# Nanobody edits against a Desulfurococcaceae metallopeptidase

The target is a metallopeptidase from Desulfurococcaceae, or possibly one domain of it.

Target sequence: MNRKRYFYDNNLEMLLKDVVNTLKDYFPNIKIDNVKVVVCRNCKSKALARIYMLPPVWRFVLGLEPMYVIEVIEKNFSLLTQSEKIKVFIHELLHIPKNFSGGLRPHGKYVNSYLVDKLYKEYVKRKACVT

Starting nanobody, numbered sequentially along the chain: EVQLVESGGGLVQAGGSLRLSCAASGSNLGLNYNRWYRQAPGKQRELVASILKDGGTSYVDSVKGRFTISRDNAENTLYLQMNSLKPEDTAVYYCWDLDMQGPPEVYWGQGTQVTVSS

In silico complex, binder last:
Amino acid sequence: MNRKRYFYDNNLEMLLKDVVNTLKDYFPNIKIDNVKVVVCRNCKSKALARIYMLPPVWRFVLGLEPMYVIEVIEKNFSLLTQSEKIKVFIHELLHIPKNFSGGLRPHGKYVNSYLVDKLYKEYVKRKACVT
Amino acid sequence: EVQLVESGGGLVQAGGSLRLSCAASGSNLGLNYNRWYRQAPGKQRELVASILKDGGTSYVDSVKGRFTISRDNAENTLYLQMNSLKPEDTAVYYCWDLDMQGPPEVYWGQGTQVTVSS
């Protein structure tokens, strides 16, 4: 079978930046250059996306700031509408602590469908105010 | 474990009707995004109809006015009413469920065959 491959996608990177910038007051400390998007081709998963943190021990050894990778599962994510893609990115961004200190916030209070829907509605409202 | 089980397919003459059902277990369709897809022999799987959490619907142009997607939240079942069927509607029809309640995940049914004879 085909082996797993990773790619950068400029359109998805631009979409993530647009979401963060449009919702800046909800994500005020995100260092966008430290949040990468990769597409996984031939990944076997039911997931749409996953978020990874750079482990603290590696940050220490390499002298790096907190960093994150959003891995997009191509076969599932490619079927989504633009609105659904934005909601998935909002979902993954909610895992990032507001102070950008490192780590991942869990599902529940911090990451849930209610907050995703709320932020998506705000995103749409703000985009409608821009020509 | 999420399961989606389609039923209601079969052989029908052109101009006829069929109603497809997709019974879900392990997922609450009323909280999710749902779609019907179809795949004709030798073609790629294509979107047919969508229904949102709030019940808003959309359709591909080739089925507008002929097909109706609906959901019964009490029975946790997705439907596709297909009227005025044409031979080009012949395909395997698949139920699709996007669950965003936890980690965003997608589920497919096994499909049901629809064959429209002229």
């Amino acid at each position: 079978m085909n082996r797993k491959r990773y790619f950068y996608d400029n359109n998805l990177e631009m979409l993530l930046k647009d979401v963060v910038n449009t919702l800046k007051d909800y994500f005020p400390n995100i260092k966008i250059d430290n949040v990468k998007v990769v597409v996984c081709r031939n990944c076997k998963s039911k997931a749409l996306a996953r978020i990874y943190m750079l482990p603290p021990v590696w940050r220490f050894v390499l002298g790096l700031e907190p960093m994150y990778v959003i891995e997009v599962i191509e076969k599932n994510f490619s079927l989504l509408t633009q609105s659904e893609k934005i909601k998935v990115f909002i979902h993954e961004l909610l895992h990032i602590p507001k102070n950008f200190s490192g780590g991942l916030r869990p599902h529940g209070k911090y990451v849930n469908s209610y907050l995703v829907d709320k932020l998506y509605k705000e995103y749409v409202k703000r985009k409608a105010c821009v020509t | 474990e999420v399961q989606l089980v389609e039923s209601g397919g079969g052989l029908v003459q052109a101009g006829g009707s069929l109603r497809l059902s997709c019974a879900a277990s392990g997922s609450n369709l009323g909280l999710n995004y749902n779609r019907w897809y179809r795949q004709a022999p030798g073609k790629q799987r294509e979107l047919v109809a969508s229904i949102l959490k709030d019940g808003g619907t959309s359709y591909v142009d080739s089925v507008k006015g002929r097909f109706t997607i609906s959901r019964d939240n009490a029975e946790n079942t997705l439907y596709l009413q297909m009227n005025s069927l044409k031979p080009e509607d012949t395909a395997v029809y698949y139920c699709w469920d996007l669950d965003m309640q936890g980690p965003p995940e997608v589920y497919w049914g096994q499909g049901t065959q629809v064959t429209v004879s002229s």

All structures and outcomes here are model predictions, and none has been checked by experiment.

## 1. P104S

What happens when serine replaces the binder's P104, in CDR3?

Result: The mutant ranks worse than the starting design, which remains the reference. P104 rests against the target's L48 and H91 and forms a backbone-to-backbone hydrogen bond with L48. Serine keeps its hold on L48 and hydrogen-bonds to H91. New hydrogen bonds also join binder Y33 to target D117 and the backbone of binder G102 to target H107. Since these additions do not pay off, proline's value probably lies in its ring, which restricts the backbone and offers a compact nonpolar surface.

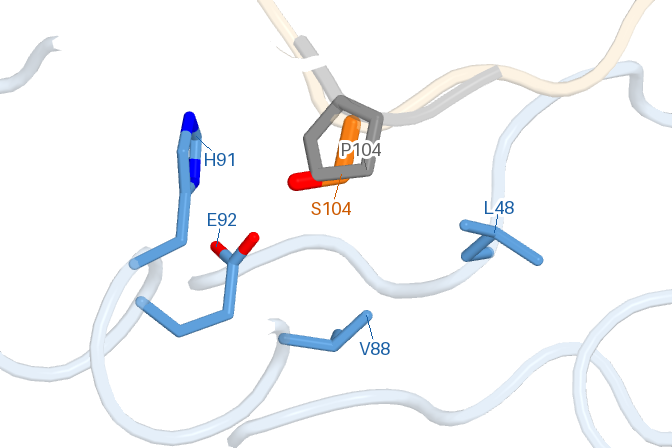
P104S is shown with the old side chain in gray, the new one in orange and target residues L48, V88, H91 and E92 in blue. In every panel, a dashed line is a polar contact in that particular model; the text counts only contacts that most of the models share.

## 2. E105T

How does the binder fare with threonine in place of E105, in CDR3?

Result: It comes out behind the reference in the prediction. Both side chains lie against target K46, but threonine lacks the negative charge that may complement that lysine. Elsewhere, binder Y33 gains a hydrogen bond to target D117, while binder R35, W96 and L98 lose their contacts with the target's L79 backbone, L80 and L48, respectively. The edit seems to loosen the fit beyond its own position.

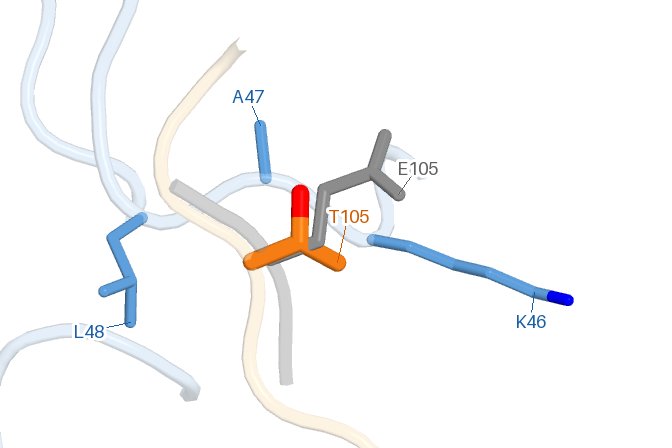
E105T is shown beside target K46, A47 and L48.

## 3. Y107Q

What does glutamine do in place of the binder's Y107, at the end of CDR3?

Result: This mutant ranks worse than the reference. Tyrosine lies against target K46, whereas glutamine hydrogen-bonds to it. Binder Y33, K53 and M100 pick up contacts with target D117, S113 and H91, respectively, and binder L98 loses touch with target E84. A broad aromatic ring may suit the long lysine side chain better than a hydrogen bond that must compete with water.

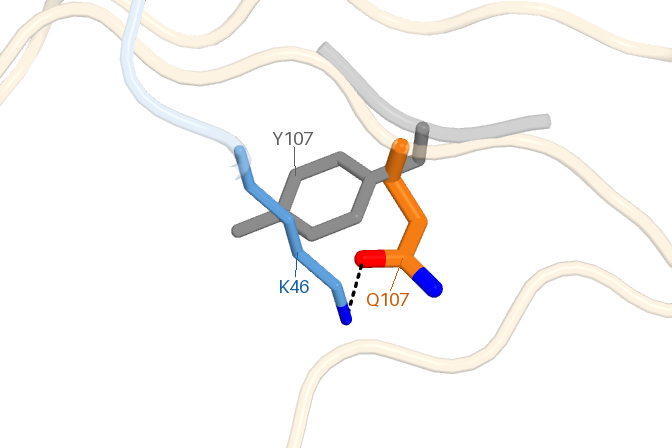
Y107Q is shown with target K46.

## 4. P104D

What is the effect of aspartate at the binder's position 104?

Result: P104D falls far behind the reference in the prediction. The mutant cannot be placed reliably on the target, so there are no new contacts to read. Plausibly, it gives up proline's rigidity while bringing a charge against the target's nonpolar L48 and near its acidic E92.

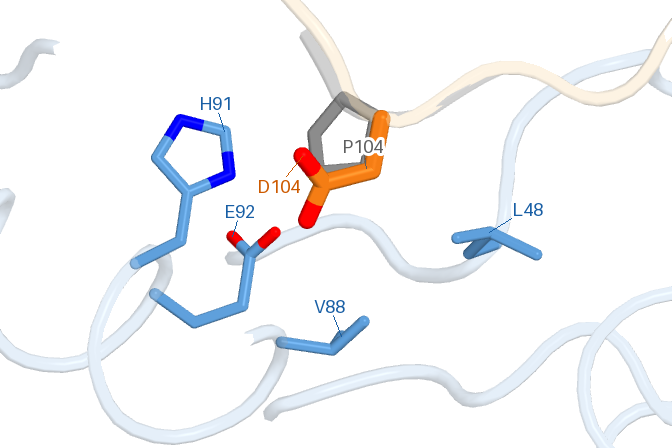
P104D is shown among target L48, V88, H91 and E92.

## 5. P103E

How does glutamate compare with the binder's P103, also in CDR3?

Result: The mutant ranks better, and P103E is carried forward in the new reference. Glutamate keeps proline's contact with target H107 but also comes close to target E92, a pairing of like charges that would normally be unfavorable. The contacts do not explain the gain. The nearby target histidines H91, H95 and H107 may make this spot hospitable to a carboxylate.

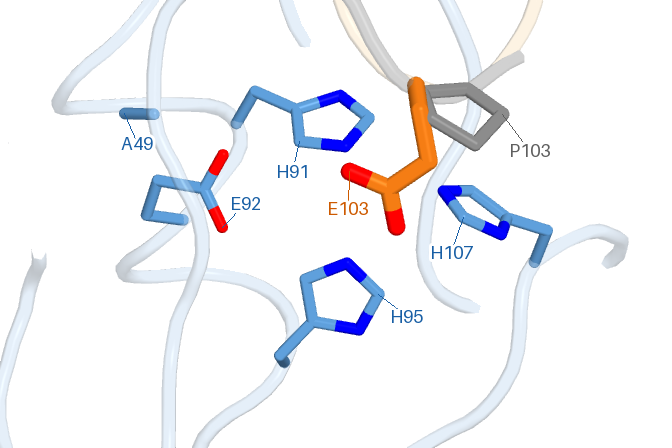
P103E is shown with target A49, H91, E92, H95 and H107.

## 6. L98E

What follows when the binder's L98, in CDR3, becomes glutamate?

Result: The design ranks far worse than the reference. Leucine nestles against target L48 and E84, while the glutamate mutant has no dependable predicted binding position. The likely cost is twofold: a nonpolar contact with L48 disappears, and a negative charge lands beside E84.

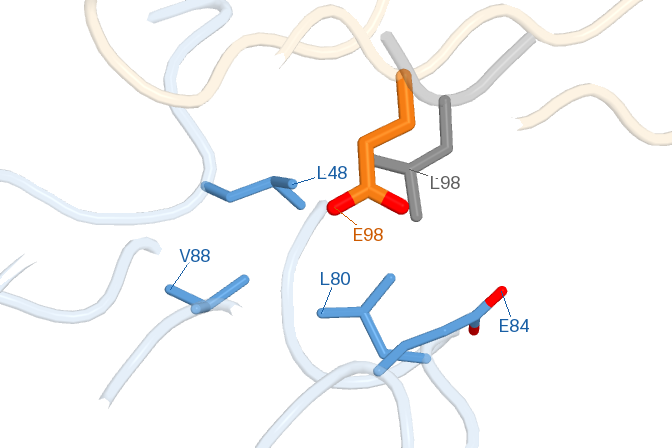
L98E is shown with target L48, L80, E84 and V88.

## 7. R35N

How does asparagine perform in place of the binder's R35, in CDR1?

Result: In the prediction, it comes out far behind the reference. Arginine forms a salt bridge with target E84 and a hydrogen bond to the backbone of target L79. The shorter, neutral asparagine manages only a hydrogen bond to E84.

The surrounding contacts shift too. Binder Y37 takes up the L79 backbone, binder K53 reaches target S113, and binder D54 pairs with target K121. Meanwhile, binder Y33, L98 and E103 part from target K87, E84 and E92, respectively. The rearrangement apparently cannot replace arginine's combination of charge and reach.

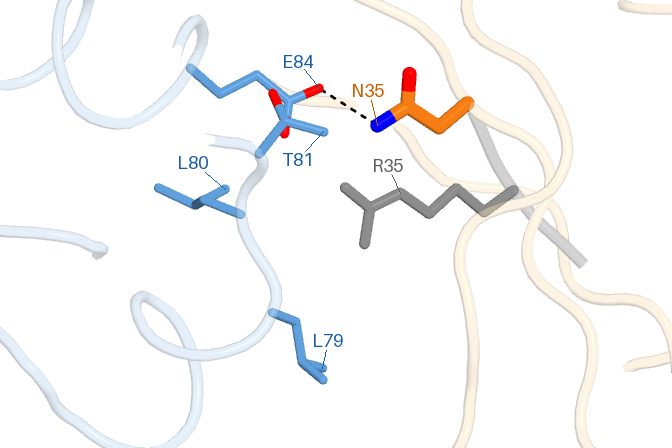
R35N is shown with target L79, L80, T81 and E84.

## 8. M100Q

What happens with glutamine at the binder's M100, in CDR3?

Result: M100Q ranks far worse than the reference. Methionine lies against K87 and V88 on a target helix, and without it the predicted arrangement of the complex is uncertain. Glutamine is similar in length, which suggests that methionine's nonpolar character is what suits the valine and the hydrocarbon stem of the lysine.

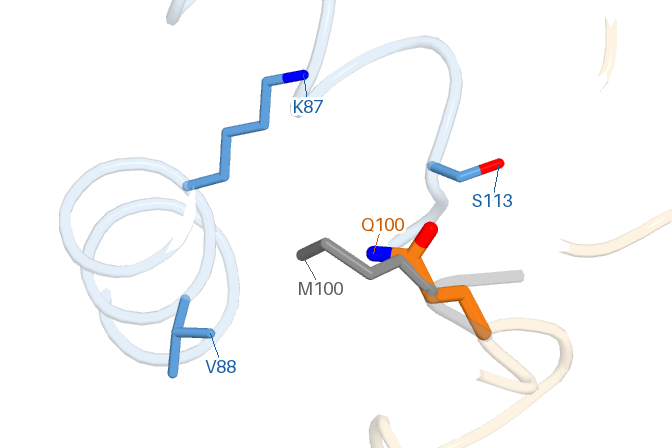
M100Q is shown near target K87, V88 and S113.

## 9. V106I

What difference does isoleucine make at the binder's V106, in CDR3?

Result: The mutant comes out ahead in the prediction, so the reference now carries P103E and V106I. Both valine and isoleucine form a backbone-to-backbone hydrogen bond with target K46 and touch target L48 and N76. With the partners unchanged, the extra carbon may simply fill the space between them more snugly.

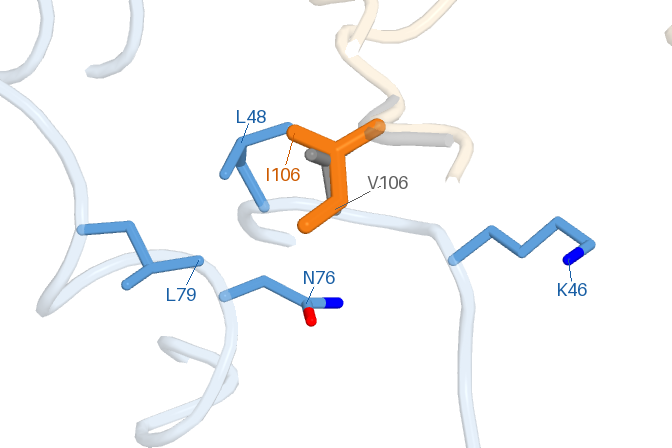
V106I is shown with target K46, L48, N76 and L79.

## 10. K53S

How does the design respond when serine replaces the binder's K53, in CDR2?

Result: It ranks far worse than the reference. Lysine forms a salt bridge with D117 on a target helix, and the serine mutant yields no trustworthy model of the complex. Serine is short and uncharged, so the loss of that bridge is the likely cause.

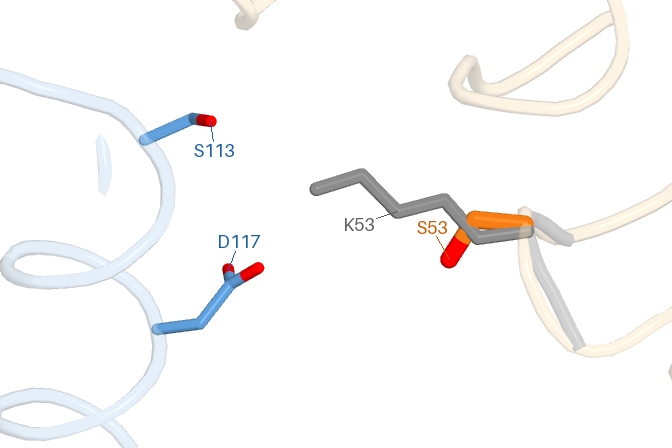
K53S, laid onto the earlier design's pose, is shown with target S113 and D117.

## 11. P104V

What does valine do in place of the binder's P104?

Result: The prediction puts this mutant far behind the reference. Proline, in the current reference, touches target V88 as well as L48 and H91. Valine keeps all of these and the backbone hydrogen bond to L48. Next door, however, binder E103 loses the hydrogen bond it makes to target H107 and moves away from target E92, while the backbone of binder G102 bonds to target H91 and H107. Nonpolar character alone appears insufficient, perhaps because a branched side chain shapes the loop differently from a ring.

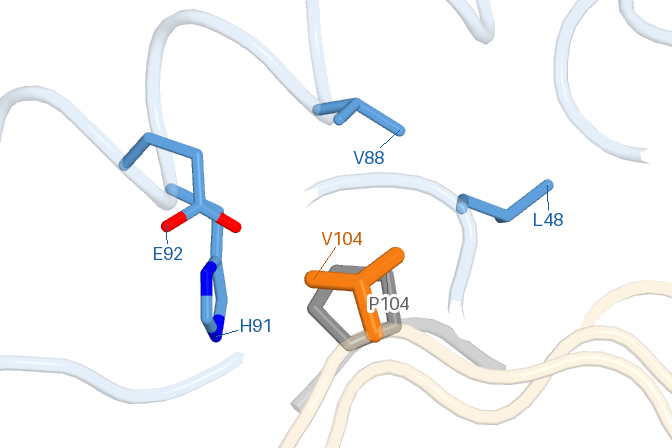
P104V is shown with target L48, V88, H91 and E92.

## 12. P104N

And what of asparagine at the binder's position 104?

Result: P104N ranks worse than the reference. Asparagine preserves the backbone hydrogen bond to target L48 and the contacts with L48 and H91, but not the one with V88. Binder M100 also loses target V88, binder W96 loses target L80, and binder E103 draws away from target E92. These changes are consistent with proline holding the rest of CDR3 in position.

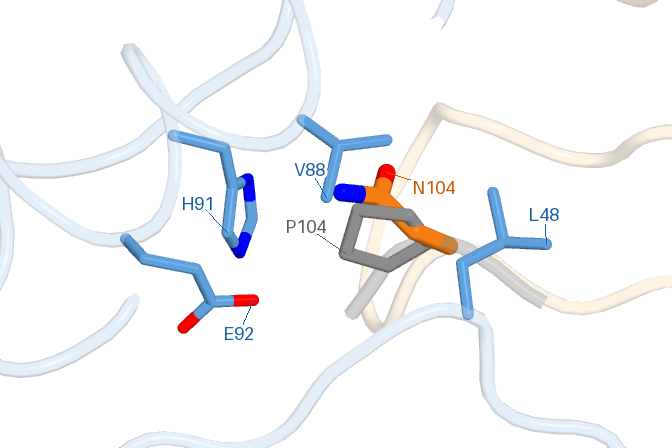
P104N is shown beside target L48, V88, H91 and E92.

## 13. R35L

How does leucine fare in place of the binder's R35?

Result: Far behind the reference is where the prediction leaves it. No reliable placement on the target emerges. Leucine's side chain can supply neither the salt bridge to target E84 nor the hydrogen bond to the target's L79 backbone, which probably accounts for the drop.

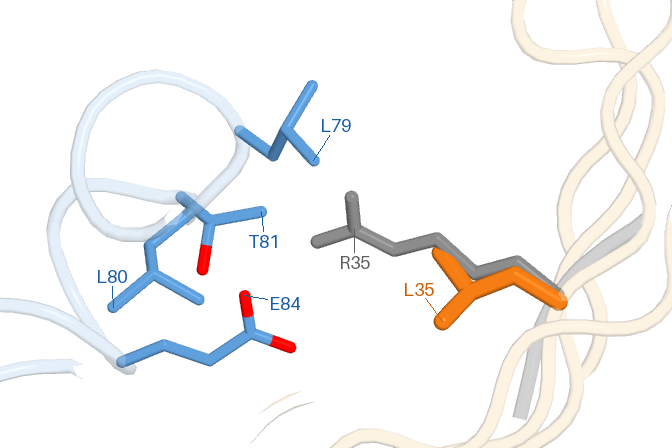
R35L, laid onto the earlier design's pose, is shown with target L79, L80, T81 and E84.

## 14. P104I

What is the effect of isoleucine at the binder's position 104?

Result: This mutant ranks far worse than the reference. Isoleucine retains proline's contacts with target L48, V88 and H91, including the backbone hydrogen bond. As with valine, binder E103 loses its hydrogen bond to target H107 and its proximity to E92, and the backbone of binder G102 bonds to target H91. Polar, charged and nonpolar replacements all trail proline, which points to its shape and backbone constraint as the important features.

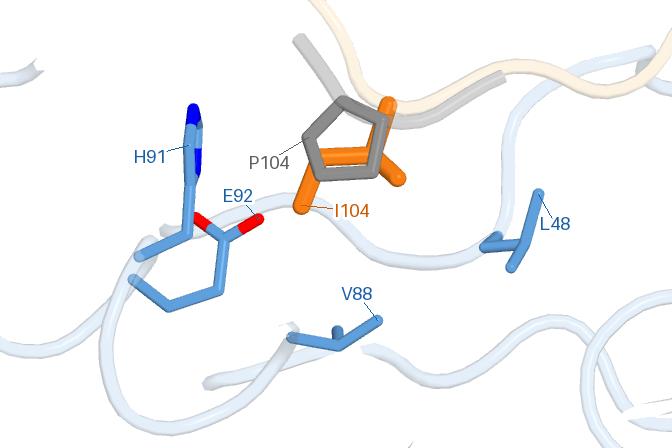
P104I is shown among target L48, V88, H91 and E92.

## 15. R35K

How does lysine compare with arginine at the binder's position 35?

Result: R35K comes out far behind the reference in the prediction. Lysine keeps the salt bridge with target E84 but loses the hydrogen bond to the target's L79 backbone, and binder Y33 gains one to target D117. Positive charge alone seems not to be enough. Arginine's broad guanidinium group can engage E84 and L79 together, which none of its tested replacements is seen to do.

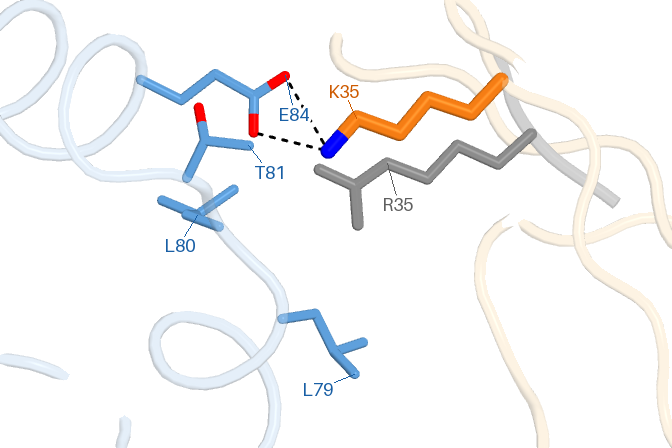
R35K is shown with target L79, L80, T81 and E84.

## 16. Y33N

What happens when asparagine replaces the binder's Y33, in CDR1?

Result: The mutant ranks better than the reference, and Y33N is kept. Tyrosine hydrogen-bonds to target K87, whereas asparagine bonds to target E84, the partner of binder R35. Binder L98 gains contact with target L80, and the binder's framework residue W108 loses contact with target L79. The smaller side chain may let the binder settle more closely around E84 and L80.

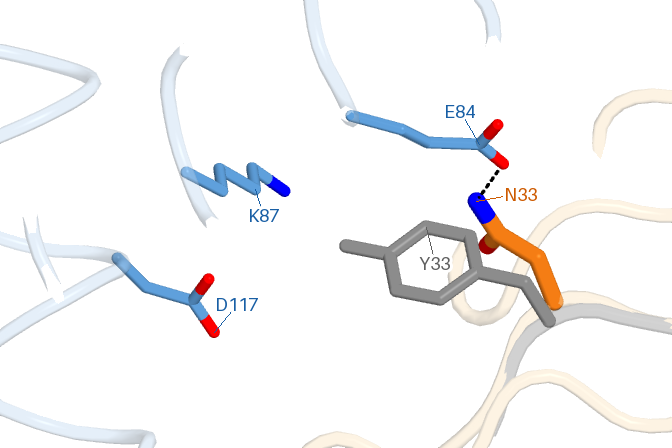
Y33N is shown with target E84, K87 and D117.

## What does this target want from a binder?

The best design overall combines Y33N, P103E and V106I. It ranks far better than the starting nanobody, and its interface is predicted with confidence.

Final sequence: EVQLVESGGGLVQAGGSLRLSCAASGSNLGLNNNRWYRQAPGKQRELVASILKDGGTSYVDSVKGRFTISRDNAENTLYLQMNSLKPEDTAVYYCWDLDMQGEPEIYWGQGTQVTVSS

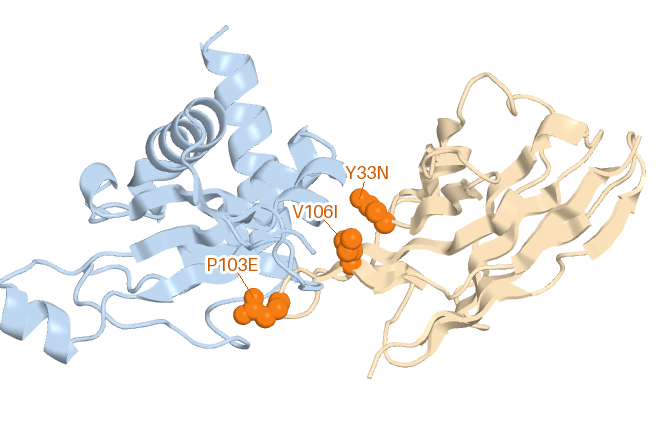
The whole final complex is shown with the target in pale blue, the binder in pale orange and the side chains that differ from the start as orange spheres.

The predictions favor long, positively charged side chains facing the target's acidic helix residues. Binder position 35 needs arginine, which links target E84 to the L79 backbone, and position 53 is well served by lysine reaching target D117. Asparagine at binder position 33 adds a further bond to E84.

In CDR3, they favor nonpolar side chains over the target's L48, L80 and V88 region: leucine at 98, methionine at 100, proline at 104 and isoleucine at 106. Binder positions 104 and 106 also pair their backbones with target L48 and K46. Binder E105 and Y107 are preferred beside target K46, and glutamate is preferred to proline at 103, near target H107, despite the nearby target E92. Binder W96 and Q101 contact target L80 and S113, but their importance is untested.

The edits to avoid, on these predictions, are those that replace binder R35 or P104, remove the charge at 53, or make 98 or 100 polar. Extra hydrogen bonds are a poor guide on their own, since several mutants gain them and still rank worse.